# Mutating a minibinder against pseudoazurin

The target is bacterial pseudoazurin: MNKVVPAILLALFSIGASAAEHQIKMVNSGKDGIMAFEPAFLKVAKGDTVKFIKVDASHNSASVVVPAGAAAWKGKMDEEISIPLTQEGVYVYICDPHKTMGMAGVIQVGNATNLDAAKQESEKLSKSFVMNKDRLSKALAQVK

The starting binder is: MKKWLAKVNVDGKKGEEIIEAEDSGEVLLTLAKKFDVEDDDEFKVKIYRTKEGHLVHDFTKPGVTFNIEQIQ

In silico complex, binder last:
Amino acid sequence: MNKVVPAILLALFSIGASAAEHQIKMVNSGKDGIMAFEPAFLKVAKGDTVKFIKVDASHNSASVVVPAGAAAWKGKMDEEISIPLTQEGVYVYICDPHKTMGMAGVIQVGNATNLDAAKQESEKLSKSFVMNKDRLSKALAQVK
Amino acid sequence: MKKWLAKVNVDGKKGEEIIEAEDSGEVLLTLAKKFDVEDDDEFKVKIYRTKEGHLVHDFTKPGVTFNIEQIQ
Repeated sequence: MNKVVPAILLALFSIGASAAEHQIKMVNSGKDGIMAFEPAFLKVAKGDTVKFIKVDASHNSASVVVPAGAAAWKGKMDEEISIPLTQEGVYVYICDPHKTMGMAGVIQVGNATNLDAAKQESEKLSKSFVMNKDRLSKALAQVK
Repeated sequence: MKKWLAKVNVDGKKGEEIIEAEDSGEVLLTLAKKFDVEDDDEFKVKIYRTKEGHLVHDFTKPGVTFNIEQIQ
């Protein structure tokens, strides 16, 4: 009989499916114009976290579209808010004081379950933009 | 509504006025229309707060400066 010891260890490995943290920068001037979130479109896995990074002052992040079951968010000015993304779908968010300058972005978490609704609300929101008018539609076109 | 102190320089012609608007984009649109300036992506912006904590947007492009301070 045996006393086999398993030595295996440890393998540890693995873990590869660990949730990741992603960063979105809040900037006064970005590659796609003034008042920008960078990147403007971000696709992440279910369970990942996004952190909004204050690169320039006087910005916040506030959700305007979230998929069913997801919590909305509204960060304080200059807050580097972290959002755990446990619900699949498309999220649209803005900077409150810079909304009409088109400071907005899109996060896709897994499958884009609410894409049509997100496009509709983003078209409505974009009608109020005085600059960067195509920013949301270009970001939503990247949703796959 | 918020109140904004707008200081304007368009080709050397200066002005100052109070504008009521919800955010700085609405103020920019109002000033651009009033002074016949294109409200386009050529504007650069600098944002800061005064010692009193008032939010300031300084919009610039060649020949144009719109400095807007949220005072209420």

Every structure and outcome here reflects how a prediction model sees the interface, and none comes from an experiment.

## L29→A and D39→L

Together, L29→A and D39→L make a far better predicted binder than the starting design. Position 29, in the binder's first helix, rests against target V130 with either side chain. In a binder loop, D39 only grazes V130, whereas L39 packs against both V130 and M131. Leucine plausibly suits this nonpolar patch better than a charged aspartate, though this design alone cannot separate the two mutations. Both carry forward.

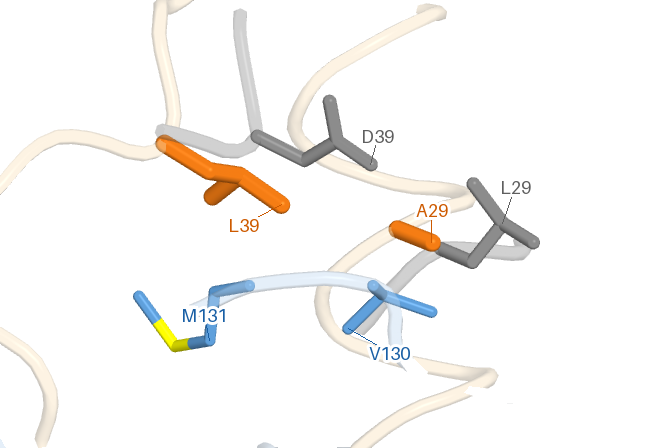
D39→L and L29→A beside target V130 and M131, with old side chains in gray, new ones in orange and target residues in blue. In every panel, a dashed line is a polar contact in that particular model; the discussion ignores those that don't recur across predictions.

## S24→F and F59→I

With S24→F and F59→I, the design is less likely to bind, by the model, than the best design so far. On the helix, F24 settles against target M101, and neighboring G25 gains a backbone hydrogen bond to target T100. On the fourth strand, however, F59's packing against target I34 and M101 shrinks to a light touch on M101. Losing that ring may outweigh the gains, and neither mutation is kept.

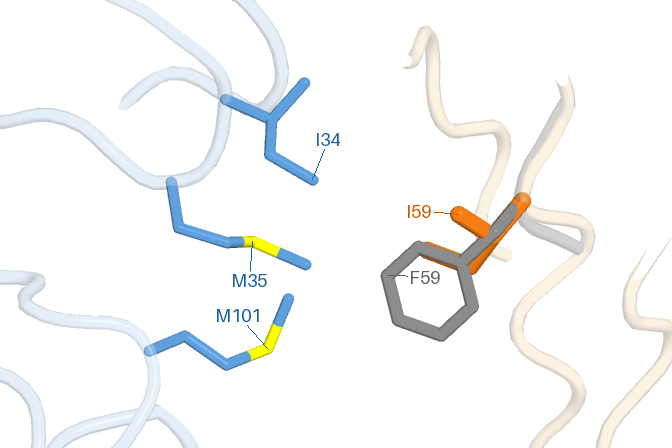
F59→I with target I34, M35 and M101.

## S24→V and D41→N

S24→V with D41→N gives a better predicted binder, and both mutations stay. Valine skims target P97, H98 and M101 just as serine does, and loop position 41 has no stable contact before or after. Binder L39 even loses its packing on target M131, so the contacts do not explain the gain.

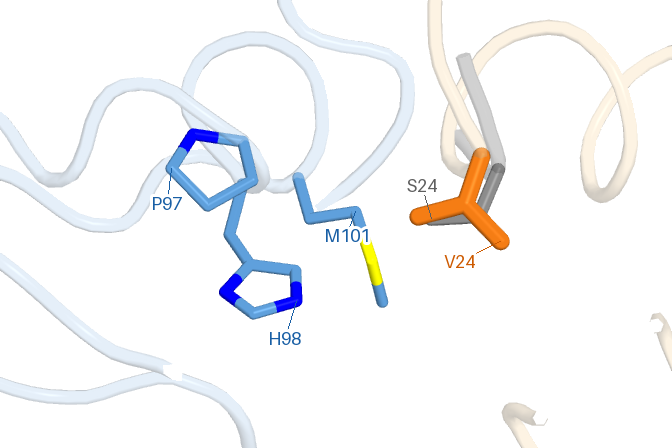
S24→V near target P97, H98 and M101.

## D23→L

D23→L makes the design more likely to bind, by the model. The loop aspartate lies against target T100 and hydrogen-bonds to it. Leucine instead packs against target P97 and K99, while binder L39 regains target M131. A proline ring and the carbon stretch of a lysine both offer nonpolar surface, which may repay the lost hydrogen bond. This becomes the best design so far.

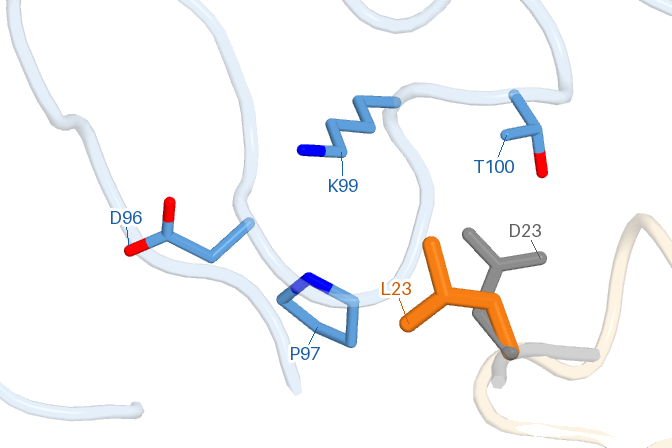
D23→L beside target D96, P97, K99 and T100.

## D11→N and I47→F

Adding D11→N and I47→F yields a poorer predicted binder. Loop position 11 has no lasting contact either way. On the third strand, I47 sits against target N28 and S58, and phenylalanine also reaches M35, A57, H59 and H98. Binder N41 gains hydrogen bonds, but L39 loses target M131 and V45 loses target I34. The bulky ring may win its contacts by disturbing packing elsewhere. Both mutations are dropped.

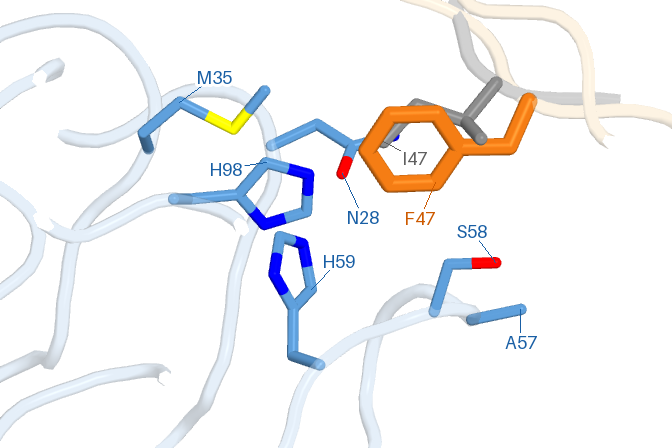
I47→F among target N28, M35, A57, S58, H59 and H98.

## G15→S and L39→P

G15→S and L39→P leave the design about as likely to bind, by the model. Position 15, on the second strand, stays out of the interface. Proline only brushes target V130 and M131, and binder F59 loses target M35. Meanwhile, binder N41 meets target G33 and hydrogen-bonds to N132 and the I34 backbone, which may compensate. The pair is not kept.

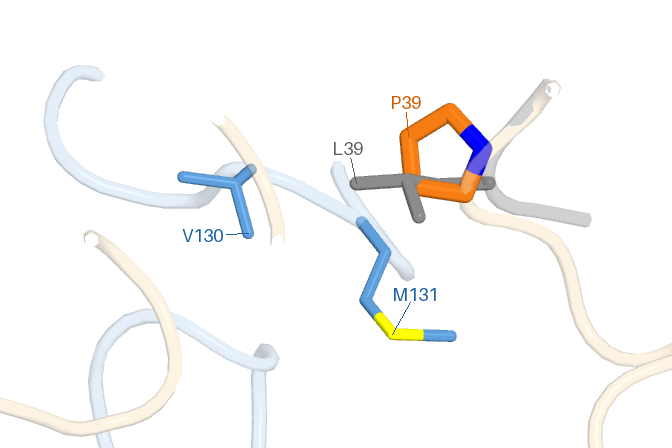
L39→P next to target V130 and M131.

## L23→Y and K46→H

The design with L23→Y and K46→H is a comparable predicted binder. Tyrosine trades packing on target P97 for T100, stays against K99 and hydrogen-bonds to it, so this loop site seems to accept another large side chain. On the third strand, H46 loses lysine's faint contact with target N28. Binder V45 and I47 shed some packing while N41 gains hydrogen bonds. The best design so far stands.

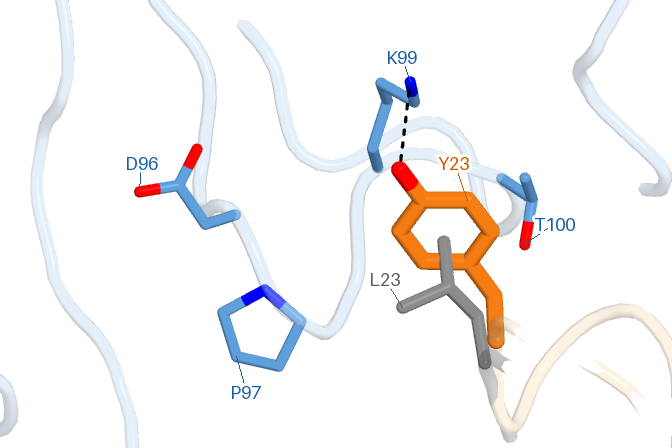
L23→Y with target D96, P97, K99 and T100.

## G25→Y

G25→Y alone produces a far poorer predicted binder and is discarded. This helix glycine lies just within reach of target T100, M101 and V130. With tyrosine there, the model cannot place the binder with confidence. Glycine has only a hydrogen for a side chain, so a likely reason is that the helix passes too close to the target to fit a ring.

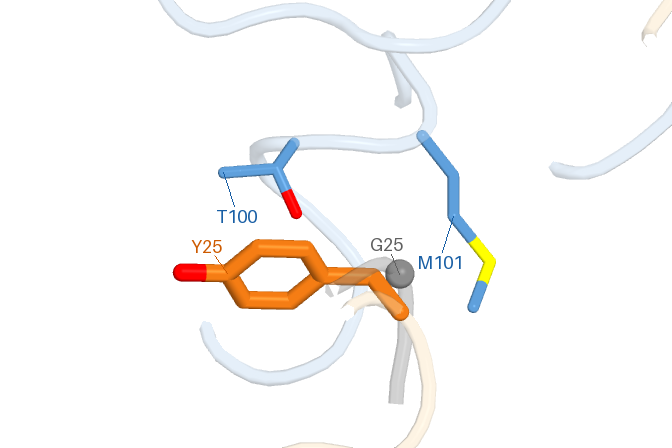
G25→Y beside target T100 and M101.

## L39→N

By the model, L39→N makes binding neither more nor less likely. Packing against target V130 and M131 gives way to a hydrogen bond with the V130 backbone, and binder N41 adds hydrogen bonds nearby. Since leucine, proline and asparagine all serve, avoiding aspartate's charge may matter more here than being hydrophobic. L39 stays.

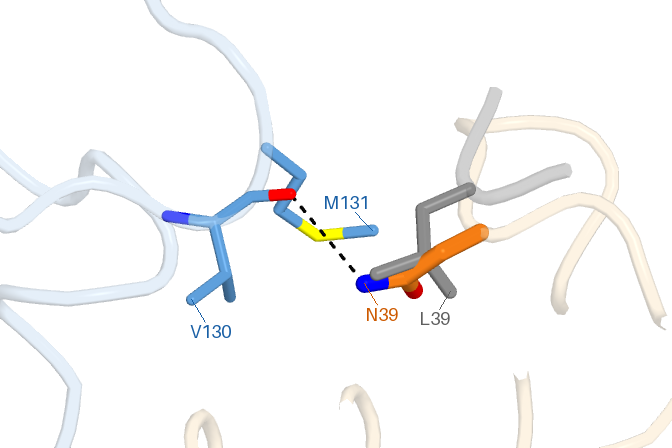
L39→N with target V130 and M131.

## I47→H and L55→T

Combining I47→H with L55→T makes the design less likely to bind, by the model. Histidine keeps target S58 but loses N28, and threonine on the fourth strand gives up leucine's light touch on S58. Binder L39 also slips off target M131. Both mutations make the sheet more polar, which may loosen its fit, and neither carries forward.

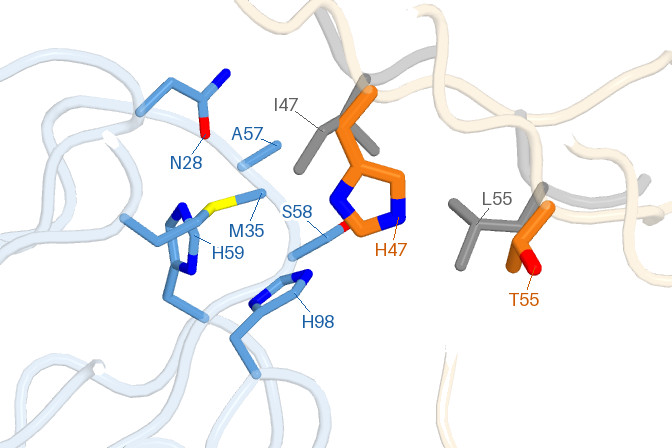
I47→H and L55→T near target N28, M35, A57, S58, H59 and H98.

## I47→V and F59→R

I47→V and F59→R result in a far poorer predicted binder. The shorter valine scarcely reaches target N28, M35 and S58. Arginine holds on to target M101 but loses I34 and M35, and binder L39 loses target M131. A charge in this hydrophobic patch is probably costly, although the thinner packing at 47 may share the blame. Both are set aside.

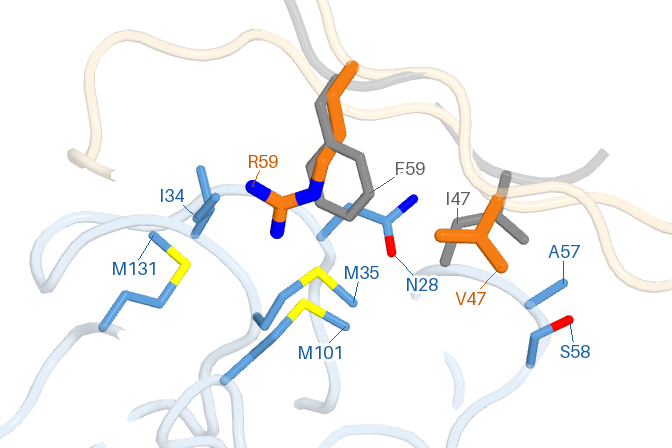
I47→V and F59→R with target N28, I34, M35, S58 and M101.

## L28→F and F59→L

With L28→F and F59→L, the design is about as good a predicted binder as the best design so far. On the helix, F28 keeps target M101 and adds M131, which binder L39 releases. L59 only grazes target I34 and M101. The new ring, along with hydrogen bonds gained by binder N41, may offset the ring that is lost. Neither mutation is adopted.

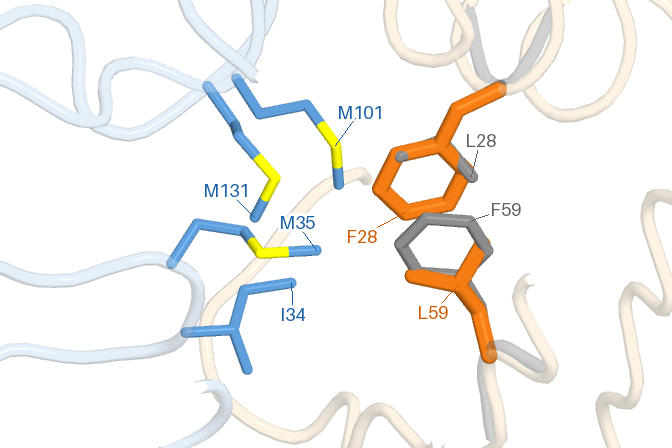
F59→L and L28→F among target I34, M35, M101 and M131.

## L23→T and A29→Y

Binding is less likely, by the model, after L23→T and A29→Y. Threonine hydrogen-bonds to target T100 and abandons P97 and K99, much like the earlier aspartate. Tyrosine rests on target V130, as alanine does. The lost packing at 23 is a plausible cause, but the added bulk at 29 cannot be ruled out. The pair is dropped.

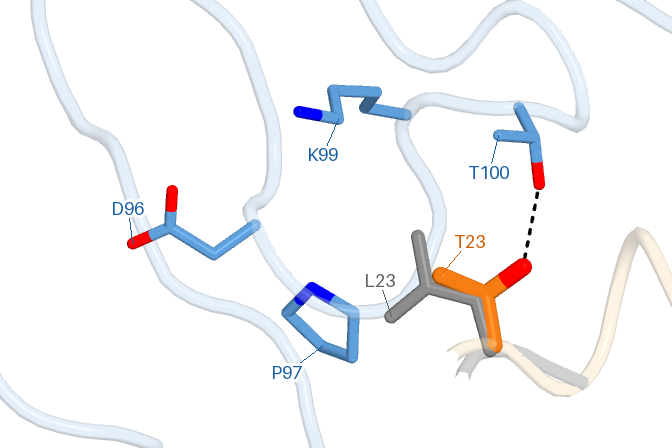
L23→T beside target D96, P97, K99 and T100.

## N41→W and I47→S

N41→W plus I47→S is a poorer predicted binder. Tryptophan finds no stable partner where asparagine skims target D32, G33 and N132. Serine hydrogen-bonds to the backbone of target A57 but gives up packing on N28 and S58. Binder L55 moves onto S58, while F59 loses target M35. A small polar residue may be a weak substitute for isoleucine, though its effect is not isolated. Neither mutation stays.

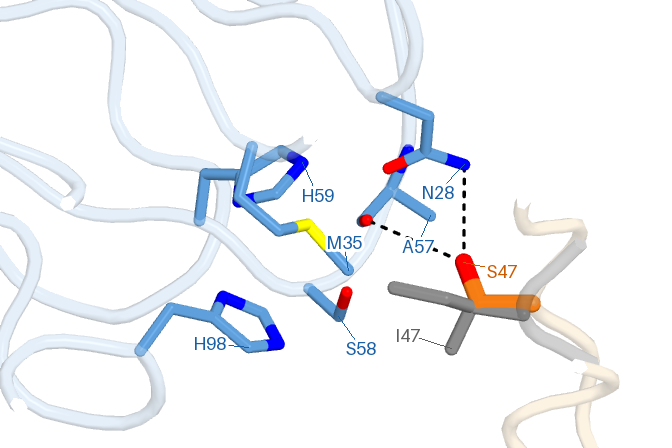
I47→S among target N28, M35, A57, S58, H59 and H98.

## N41→Q and L55→I

After N41→Q and L55→I, the design is about equally likely to bind, by the model. Glutamine keeps only a faint contact with target D32, and isoleucine brushes target S58 as leucine does. Binder L39 loses target M131. These conservative swaps at the rim of the interface appear to matter little, and they are not kept.

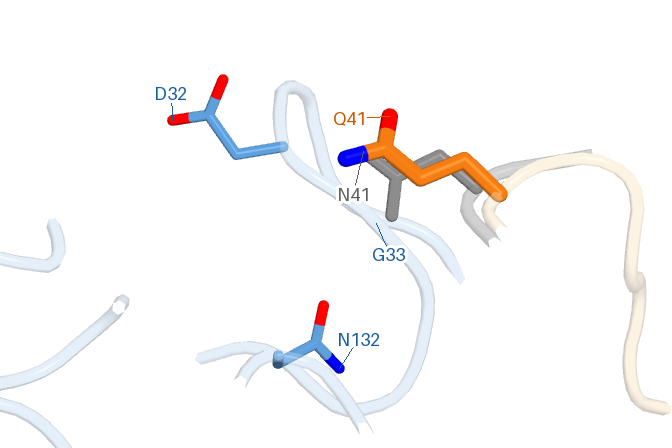
N41→Q near target D32, G33 and N132.

## A29→L

A29→L restores the starting residue and gives a similar predicted binder. Both side chains lie against target V130. This suggests that the large gain from L29→A and D39→L comes mainly from position 39, although other residues have changed since then. A29 remains.

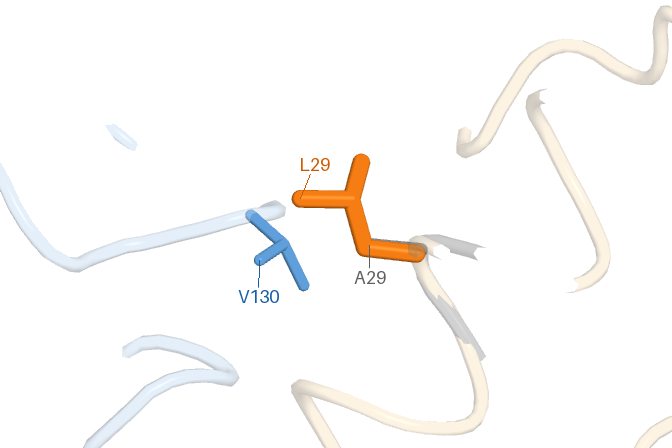
A29→L beside target V130.

## F43→L and K44→L

F43→L and K44→L make neither a better nor a poorer predicted binder. In the loop, L43 packs against target I34 and M131, where phenylalanine only skims I34. On the third strand, L44 keeps a light touch on target I34 and loses one on S29. Binder L39, I47 and F59 each lose some packing, so gains and losses may cancel. The best design so far is unchanged.

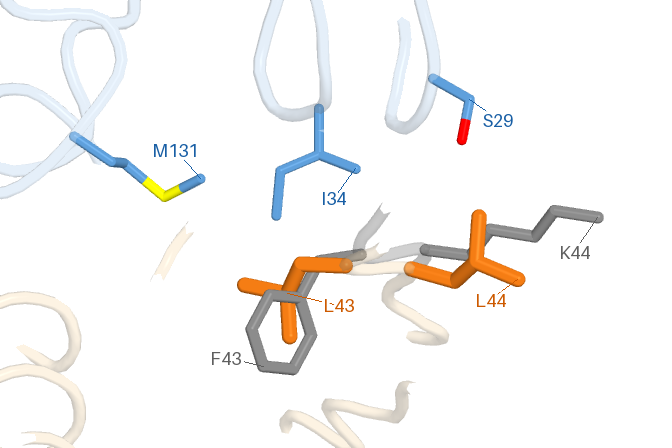
F43→L and K44→L with target S29, I34 and M131.

## N41→D and F59→M

The model rates the design with N41→D and F59→M about as likely to bind as the best design so far. Aspartate loses asparagine's faint contacts. Methionine, flexible and nonpolar, still covers target I34 and M101, though not M35, and binder I47 loses target S58. The harmless return of D41 hints that S24→V drives the earlier gain from that pair, without isolating it. Neither mutation is retained.

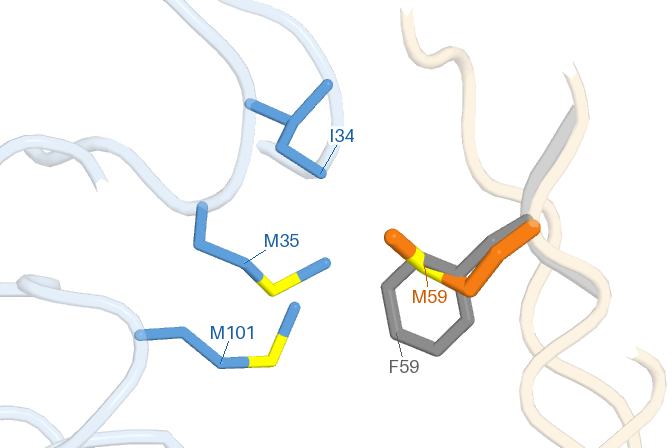
F59→M with target I34, M35 and M101.

## The best design overall

The best design carries D23→L, S24→V, L29→A, D39→L and D41→N. It is a far better predicted binder than the start, and its interface is modelled with confidence.

Its sequence is: MKKWLAKVNVDGKKGEEIIEAELVGEVLATLAKKFDVELDNEFKVKIYRTKEGHLVHDFTKPGVTFNIEQIQ

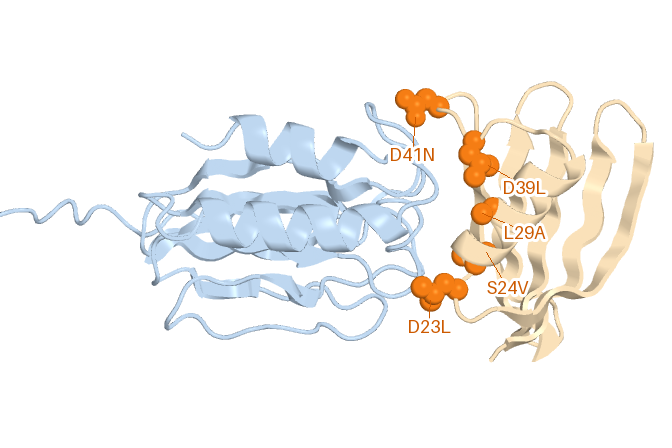
The whole final complex, with the target in pale blue, the binder in pale orange and side chains that differ from the start as orange spheres.

## What pseudoazurin wants from a binder

The predictions favor a mostly hydrophobic face laid across the target's loops. From the binder's sheet, F59 covers target I34, M35 and M101, V45 meets N28, I34 and M35, and I47 fits against N28 and S58. Binder H57 adds a hydrogen bond to target H98, although neither H57 nor V45 is varied here. Every design replacing I47 fares worse, always with a second mutation present. Position 59 favors phenylalanine, with methionine or leucine tolerated in the pairs tried, while designs with isoleucine or arginine fall behind.

Around the helix, the predictions favor a large side chain with nonpolar surface at 23, such as leucine against target P97 and K99, over a short polar one. Binder L28 covers target M101, and either alanine or leucine at 29 suits target V130. Position 39 does best uncharged beside target V130 and M131.

The main things to avoid are bulk at binder G25 and, probably, aspartate at 39 or arginine at 59. Extra hydrogen bonds, such as those that come and go at binder N41, do not by themselves signal a better predicted binder.